# Shaping an antibody Fv against an RlpA-like domain

The starting design is an antibody Fv set against an RlpA-like double-psi beta-barrel domain-containing protein from Nocardioides. Every structure, and every gain, loss or tie described here, is computed rather than measured.

Target: MLLTALALAFSGLTAASAPATSDTPRTVLFNMYAHGYAKPRTIYLSANAGPYLKKLAWDDWGSATTVAEGVYVSDCASCSPPKRRTATVTLSKPVVCTHGEGKGLRTYRKAVVTLSGPDRGSTGTTFRIPAGCP

Starting Fv: VH: QVQLVQSGAEVKKPGASVKVSCKASGYTFTDYDINWVRQAPGQGLEWMGNIFPNLPHTNYNEKFKNRVTMTRDTSTSTVYMELSSLRSEDTAVYYCARLTPPGFDYWGQGTLVTVSS VL: DIVMTQSPDSLAVSLGERATINCKSSQSLLNSDVGKNKLTWYQQKPGQPPKLLIYWASKRASGVPDRFSGSGSGTDFTLTISSLQAEDVAVYYCQNFLSNTITFGGGTKVEIK

Predicted complex (target, then binder):
């Protein structure tokens, strides 16, 4: 059964199949519109058509620490073509939300992105992105 | 509370450059992009570009891309907009604004830049 | 770029009467992924930065009086002030933020008749 308000991405839709009576609430990551998705394939980093992460493949979803591999895409009017980098997303510090639109759901309080360098062999970049209960 | 505080007014001659600062507070600086919007006297709003501080990543309006540079300093939670080769038509109030899902929810107080000979 | 066209350029309305401002975009502003029209209305009083008034075409920002409402979807949008008050004298702008470039309408100046 699907009780999550599903507006946008179809990541994790069906199959929402962890039992509702489990000791561990369903685990999601909230987007900037406070919609929660399990195993999101896409994470937008901007409220408009700016940079985003895509093709995210999650390992051990729901674990205390979970990691995805995917692609960072820059999207800017002043650059052509858009630049792409290999991205690793690490989620940690799980929490169960007690208030608001996420009440009763489990999420992560920390989300970190590591990108490959812009050139072969150059140092990558690590930064945090928004996480936690809405 | 979220606050964007800009540097003070500037008077410049044609051909010079100006660098306006915008210091953010009250939120995690790297969570949202900062946009620059200008308004010439008696005129409407004109978007100049944005910067995503976490990388950084910039996106400039094509009109300005050869003259504008946006940078940030994460240690001071400050973004900068530099406009070069100033002309009298660049006389305007320059605003920084934060973009969130509702839109530009917080704006700086504005910085008047006057370009006159 | 998405062109935003506002009408009228200026509007004089008697106190307590209805003010209606139109905004057209050259492309649909509906983001199908989130189901939101990425159209925002701002109010700007002299000497002040713009203030966010209505977002997602129809949702009032916190603290905005009930007399302000937004409607429309896709390419045609309307801002309505149901009973104009003196403090509503301002310029109103619509704004697109669907694409990676941001564009504003030309503005509508609202005055007391």
């Amino acid at each position: 059964m699907l009780l999550t308000a599903l507006a946008l991405a179809f990541s994790g839709l069906t199959a929402a199949s962890a039992p509702a009576t489990s000791d561990t609430p369903r685990t999601v990551l909230f987007n900037m519109y406070a919609h929660g998705y399990a195993k999101p394939r896409t994470i937008y980093l901007s409220a408009n058509a700016g940079p985003y992460l895509k093709k995210l493949a999650w390992d051990d979803w729901g674990s205390a620490t979970t990691v995805a591999e995917g692609v960072y895409v820059s999207d800017c009017a002043s650059c052509s073509p858009p630049k792409r980098r290999t991205a690793t997303v690490t989620l940690s510090k799980p929490v169960v939300c007690t208030h608001g639109e996420g009440k009763g759901l489990r999420t992560y309080r920390k989300a970190v992105v590591t990108l490959s360098g812009p050139d072969r062999g150059s140092t990558g970049t690590t930064f945090r992105i928004p996480a936690g209960c809405p | 509370q979220v606050q964007l505080v800009q540097s003070g007014a500037e008077v410049k001659k044609p051909g010079a450059s100006v660098k306006v600062s915008c210091k953010a507070s009250g939120y995690t600086f790297t969570d949202y992009d900062i946009n620059w919007v200008r308004q010439a006297p008696g005129q409407g709003l004109e978007w100049m570009g944005n910067i995503f501080p976490n990388l950084p990543h910039t996106n400039y309006n094509e009109k300005f891309k050869n003259r504008v540079t946006m940078t940030r300093d994460t240690s001071t939670s400050t973004v900068y907009m530099e406009l070069s080769s100033l002309r009298s038509e660049d006389t305007a109030v320059y605003y920084c604004a934060r973009l969130t899902p509702p839109g530009f929810d917080y704006w700086g107080q504005g910085t008047l830049v006057t370009v006159s000979s | 770029d998405i062109v935003m066209t506002q009408s009228p350029d200026s509007l004089a309305v008697s106190l307590g009467e209805r003010a209606t401002i139109n905004c057209k975009s050259s492309q649909s502003l509906l983001n199908s992924d989130v189901g939101k029209n990425k159209l925002t209305w701002y109010q700007q009083k002299p000497g002040q930065p713009p203030k966010l008034l209505i977002y997602w075409a129809s949702k009032r920002a916190s603290g905005v009086p009930d007399r302000f409402s937004g409607s429309g979807s896709g390419t045609d949008f309307t801002l309505t002030i149901s009973s104009l008050q003196a403090e509503d004298v301002a310029v109103y702008y619509c704004q697109n933020f669907l694409s990676n470039t941001i564009t504003f309408g030309g503005g509508t100046k609202v005055e007391i008749k």

Numbering is sequential along each chain. Binder residues are marked VH or VL, and unmarked residues belong to the target.

VH CDR-H2 lies across P51, Y72 and F127, while VH D31 touches P130. VH L99 meets the loop at A47 and N48, and VL CDR-L3 reaches N48, A49 and D75 to A77. VH P101 and VL V34, K38 and W56 gather around Y33.

## Round 1: VH D31E and T100I

These two swaps are predicted to be very harmful. VH D31 touches P130 and VH T100 only grazes A47, but with both enlarged the Fv has no reliable placement. Crowding is possible, though neither swap can be singled out.

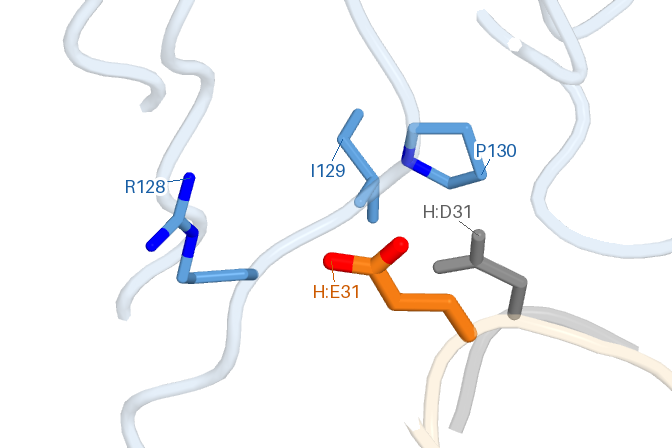
VH D31E near target R128, I129 and P130, with the old side chain gray, the new one orange and the target blue. In every panel, a dashed line is a polar contact in that particular model; the discussion ignores those that don't recur across predictions.

## Round 2: VH D31Y and VL N100T

Together, these swaps are predicted to be helpful. Where aspartate reaches only P130, VH Y31 lies along R128, I129 and P130, a stretch that plausibly suits a broad ring. VL T100 gives up the asparagine's hydrogen bond to D75 and contact with A77, bonds to the A49 backbone and stays against C76. The credit cannot be divided here, and both swaps enter the running best.

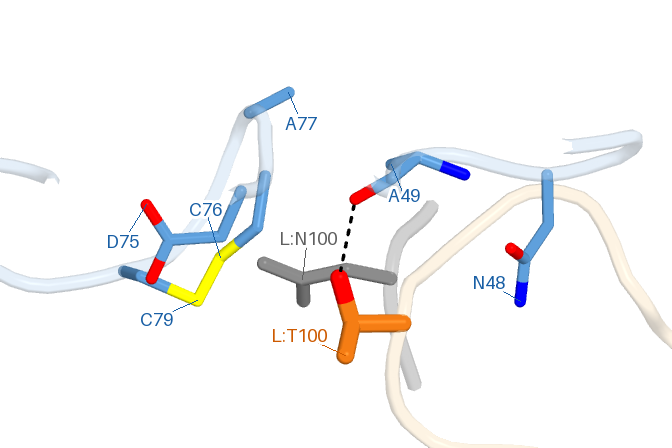
VL N100T with target N48, A49, D75, C76, A77 and C79.

## Round 3: VH F52Y and L99F

The prediction for this pair is severe harm. VH F52 rests against P51 and VH L99 against A47 and N48, whereas the variant finds no dependable pose. Either the added hydroxyl or the new ring may lack room.

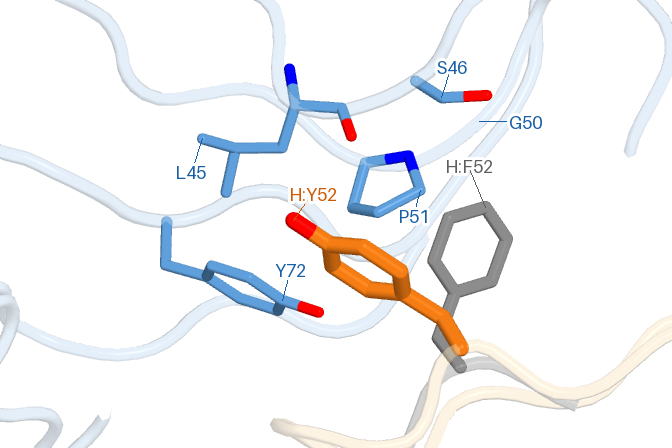
VH F52Y laid onto the earlier pose, with target L45, S46, G50, P51 and Y72.

## Round 4: VL K38L

This swap is predicted to be harmful. The lysine hydrogen-bonds to Y33 and the A47 backbone. Leucine still touches Y33 but can form neither bond, and the VL S99 backbone bond to N48 also disappears. New VH contacts evidently do not compensate, suggesting that this site needs a hydrogen-bond donor.

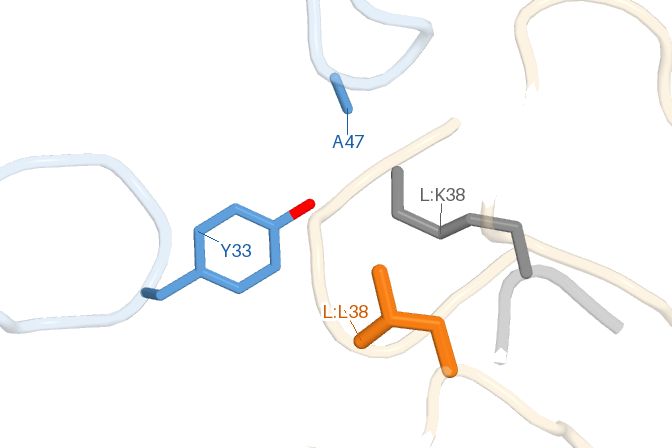
VL K38L beside target Y33 and A47.

## Round 5: VL F97E

Glutamate here is predicted to be harmful. Both side chains merely brush A47 and N48, and VH H57 and N59 even gain hydrogen bonds, so the contacts do not explain the result. A charge may be poorly tolerated where the ring sits.

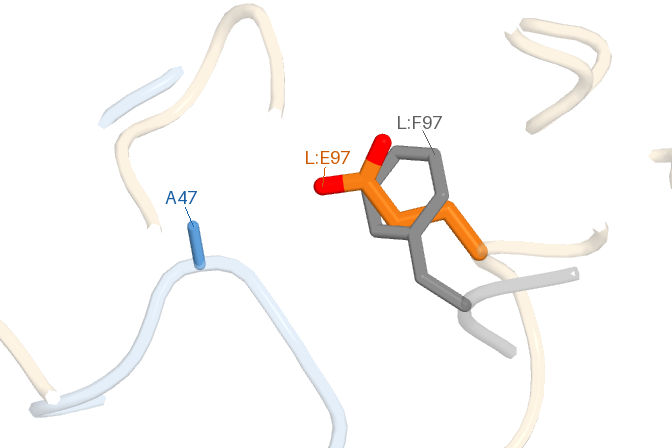
VL F97E near target A47.

## Round 6: VL S99G

Removing this side chain is predicted to be helpful. Glycine keeps the backbone hydrogen bond to N48 and adds one to the A49 backbone. The VL T100 backbone now bonds to N48 as well, and VH D33 bonds to S46. Glycine's flexibility may let the two loops fit more closely. The running best takes VL G99.

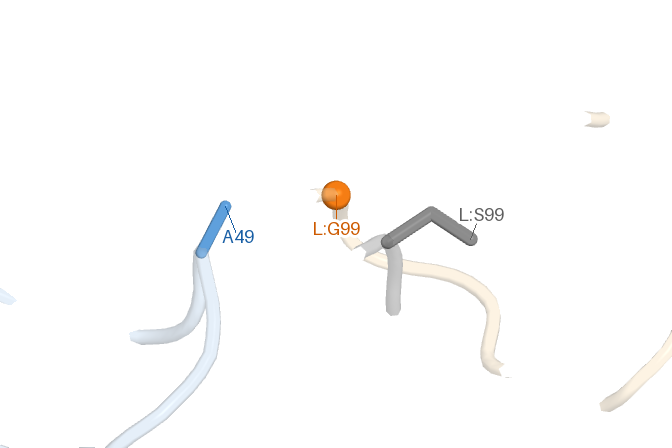
VL S99G next to target A49.

## Round 7: VH F52L and P56A

The combination is predicted to be harmless, with no clear gain. In the running best, VH F52 touches L45, P51 and F127. Leucine keeps only L45, while VH L55 gains contact with T125 and F127. VH position 56 has no lasting target contact as either proline or alanine. Neither swap is kept from this round.

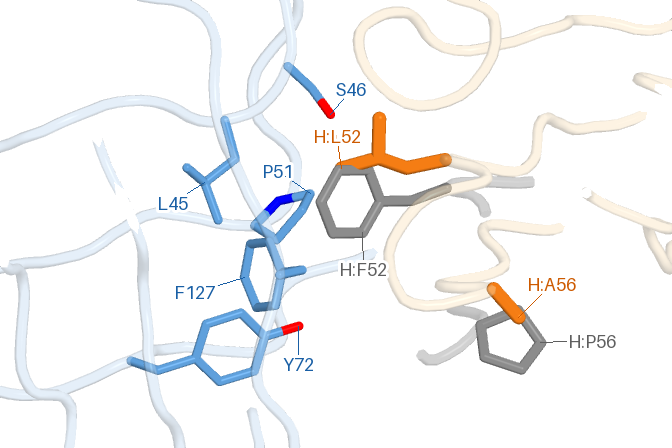
VH F52L and P56A with target L45, S46, P51, Y72 and F127.

## Round 8: VH F52L

On its own, this swap is predicted to be helpful. Leucine again keeps only L45, and VH L55 again settles against T125 and F127, perhaps because the smaller neighbor leaves it room. VL F97 also gains contact with N48, although the VH Y60 backbone bond to S78 is lost. VH L52 joins the running best.

Comparison with round 7 suggests that VH P56A cancels the benefit. Proline may hold the loop in shape without touching the target.

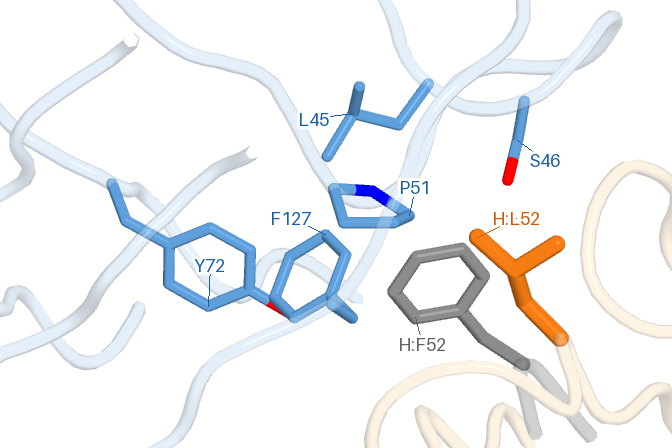
VH F52L among target L45, S46, P51, Y72 and F127.

## Round 9: VL V34I and G99Y

Harm is predicted for these swaps. VL I34 touches Y33 as valine does, and VL Y99 retains the backbone bond to N48. Elsewhere, VL F97 loses contact with N48, and VH H57 trades its bonds to S74 and the D75 backbone for one to the S74 backbone. Bulk at VL position 99 is a plausible cause given round 6, but it is not isolated.

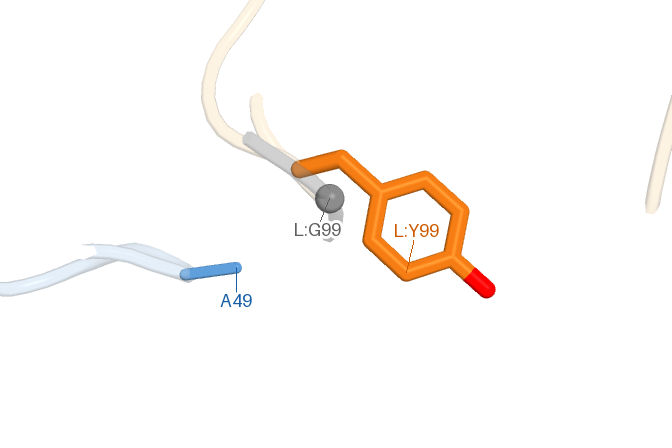
VL G99Y beside target A49.

## Round 10: VH Y31D and N59D

This pair is predicted to be strongly harmful. VH D31 keeps P130 but loses R128 and I129, while VH D59 preserves the asparagine's C76 contact and bond to the A77 backbone. VH L52 also leaves L45, and VH L55 leaves L115 and T125. The contacts point toward the missing tyrosine, though the new charge at VH position 59 could contribute.

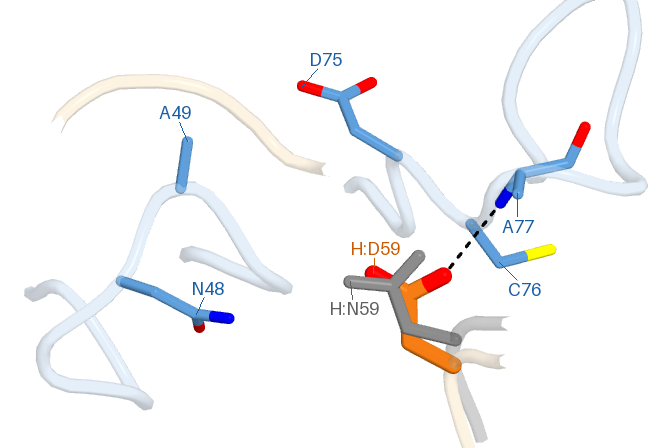
VH N59D with target N48, A49, D75, C76 and A77.

## Round 11: VL D33E

Lengthening this acid is predicted to be harmless. Glutamate keeps the hydrogen bond to Y44 and also leans against that residue, with no clear advantage. Either carboxylate seems to serve, and the running best retains aspartate.

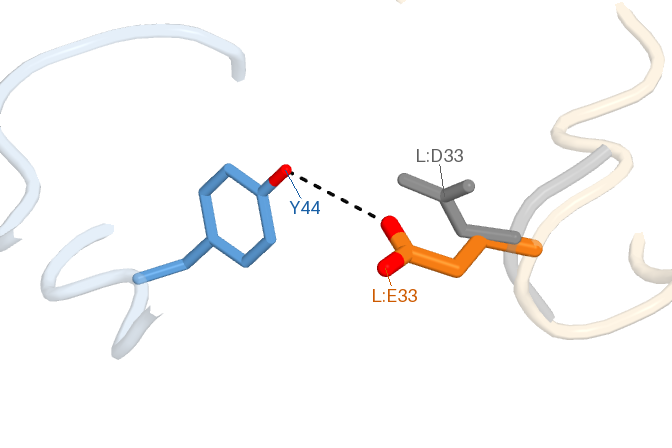
VL D33E beside target Y44.

## Round 12: VH L52F and VL I102R

These swaps are predicted to be highly harmful. VH L52 touches L45 and VL I102 touches N48, but the variant cannot be placed with confidence. Earlier designs sit on the target with VH F52, so suspicion falls on the long, charged arginine, which is not tested alone.

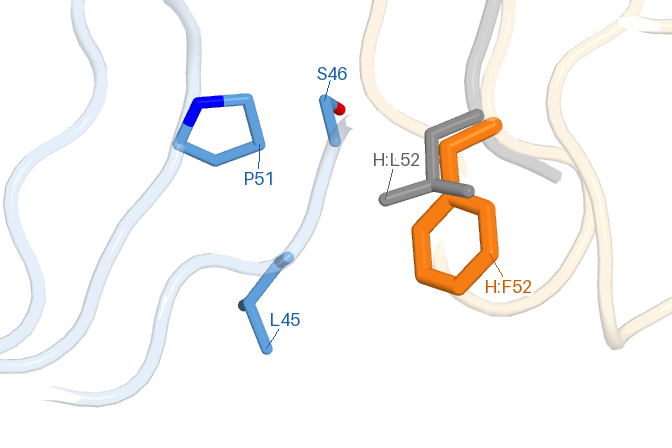
VH L52F laid onto the earlier pose, with target L45, S46 and P51.

## Round 13: VH Y31M

Methionine is predicted to be very harmful. Like aspartate, it reaches P130 but misses R128 and I129, and VH L55 again loses L115 and T125. This single swap shows the tyrosine's importance in the model. A greasy side chain is apparently not enough, and the flat ring may also steady the neighboring CDR-H2.

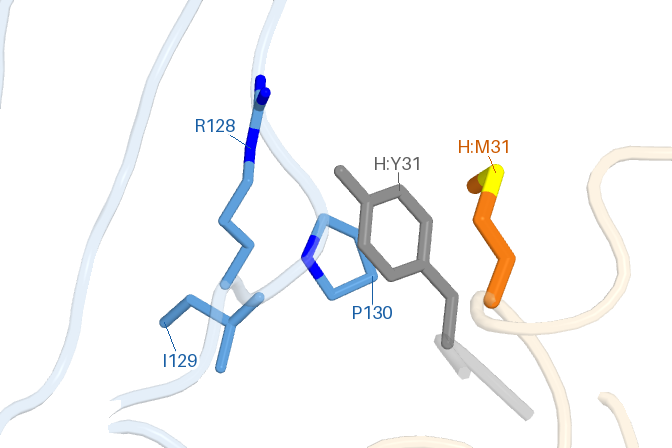
VH Y31M near target R128, I129 and P130.

## Round 14: VH Y31N and L99G

Severe harm is predicted for this combination. It removes both the ring lying along R128 to P130 and the leucine against A47 and N48, and no trustworthy pose emerges. Both losses may matter, but their shares are unknown.

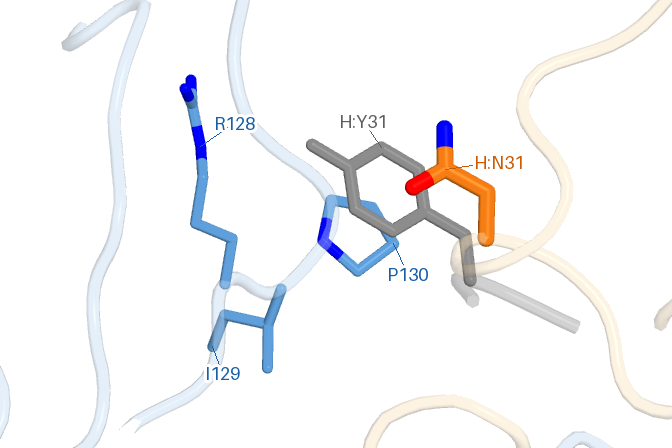
VH Y31N laid onto the earlier pose, with target R128, I129 and P130.

## What the target wants

The overall best is the round 8 design, carrying VH D31Y and F52L with VL S99G and N100T. It is predicted to be far better than the start, with a confidently modelled interface.

Final Fv: VH: QVQLVQSGAEVKKPGASVKVSCKASGYTFTYYDINWVRQAPGQGLEWMGNILPNLPHTNYNEKFKNRVTMTRDTSTSTVYMELSSLRSEDTAVYYCARLTPPGFDYWGQGTLVTVSS VL: DIVMTQSPDSLAVSLGERATINCKSSQSLLNSDVGKNKLTWYQQKPGQPPKLLIYWASKRASGVPDRFSGSGSGTDFTLTISSLQAEDVAVYYCQNFLGTTITFGGGTKVEIK

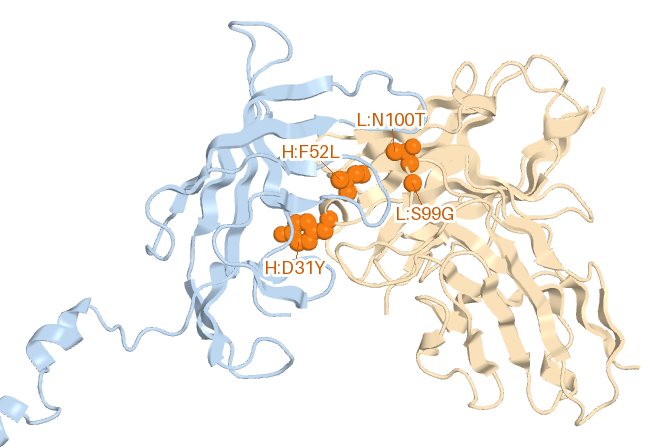
The final complex, with the target pale blue, the binder pale orange and side chains that differ from the start as orange spheres.

The predictions favor tyrosine at VH position 31 to cover R128 to P130. They favor leucine at VH position 52 against L45, with VH P56 retained and VH L55 spanning Y72, L115, T125 and F127.

At the A47 to A49 loop, they favor a donor such as VL K38, which also bonds to Y33, and a flexible VL G99 whose backbone bonds to N48. VH L99 and VL F97 and I102 supply nonpolar contact there, although only VL F97 is tested alone. Either acid at VL position 33 suits Y44.

The predictions argue against losing the VH Y31 ring, making VL K38 nonpolar or putting an acid in place of VL F97. Extra bulk around A47 to A49 also looks unfavorable, though that evidence comes only from paired swaps.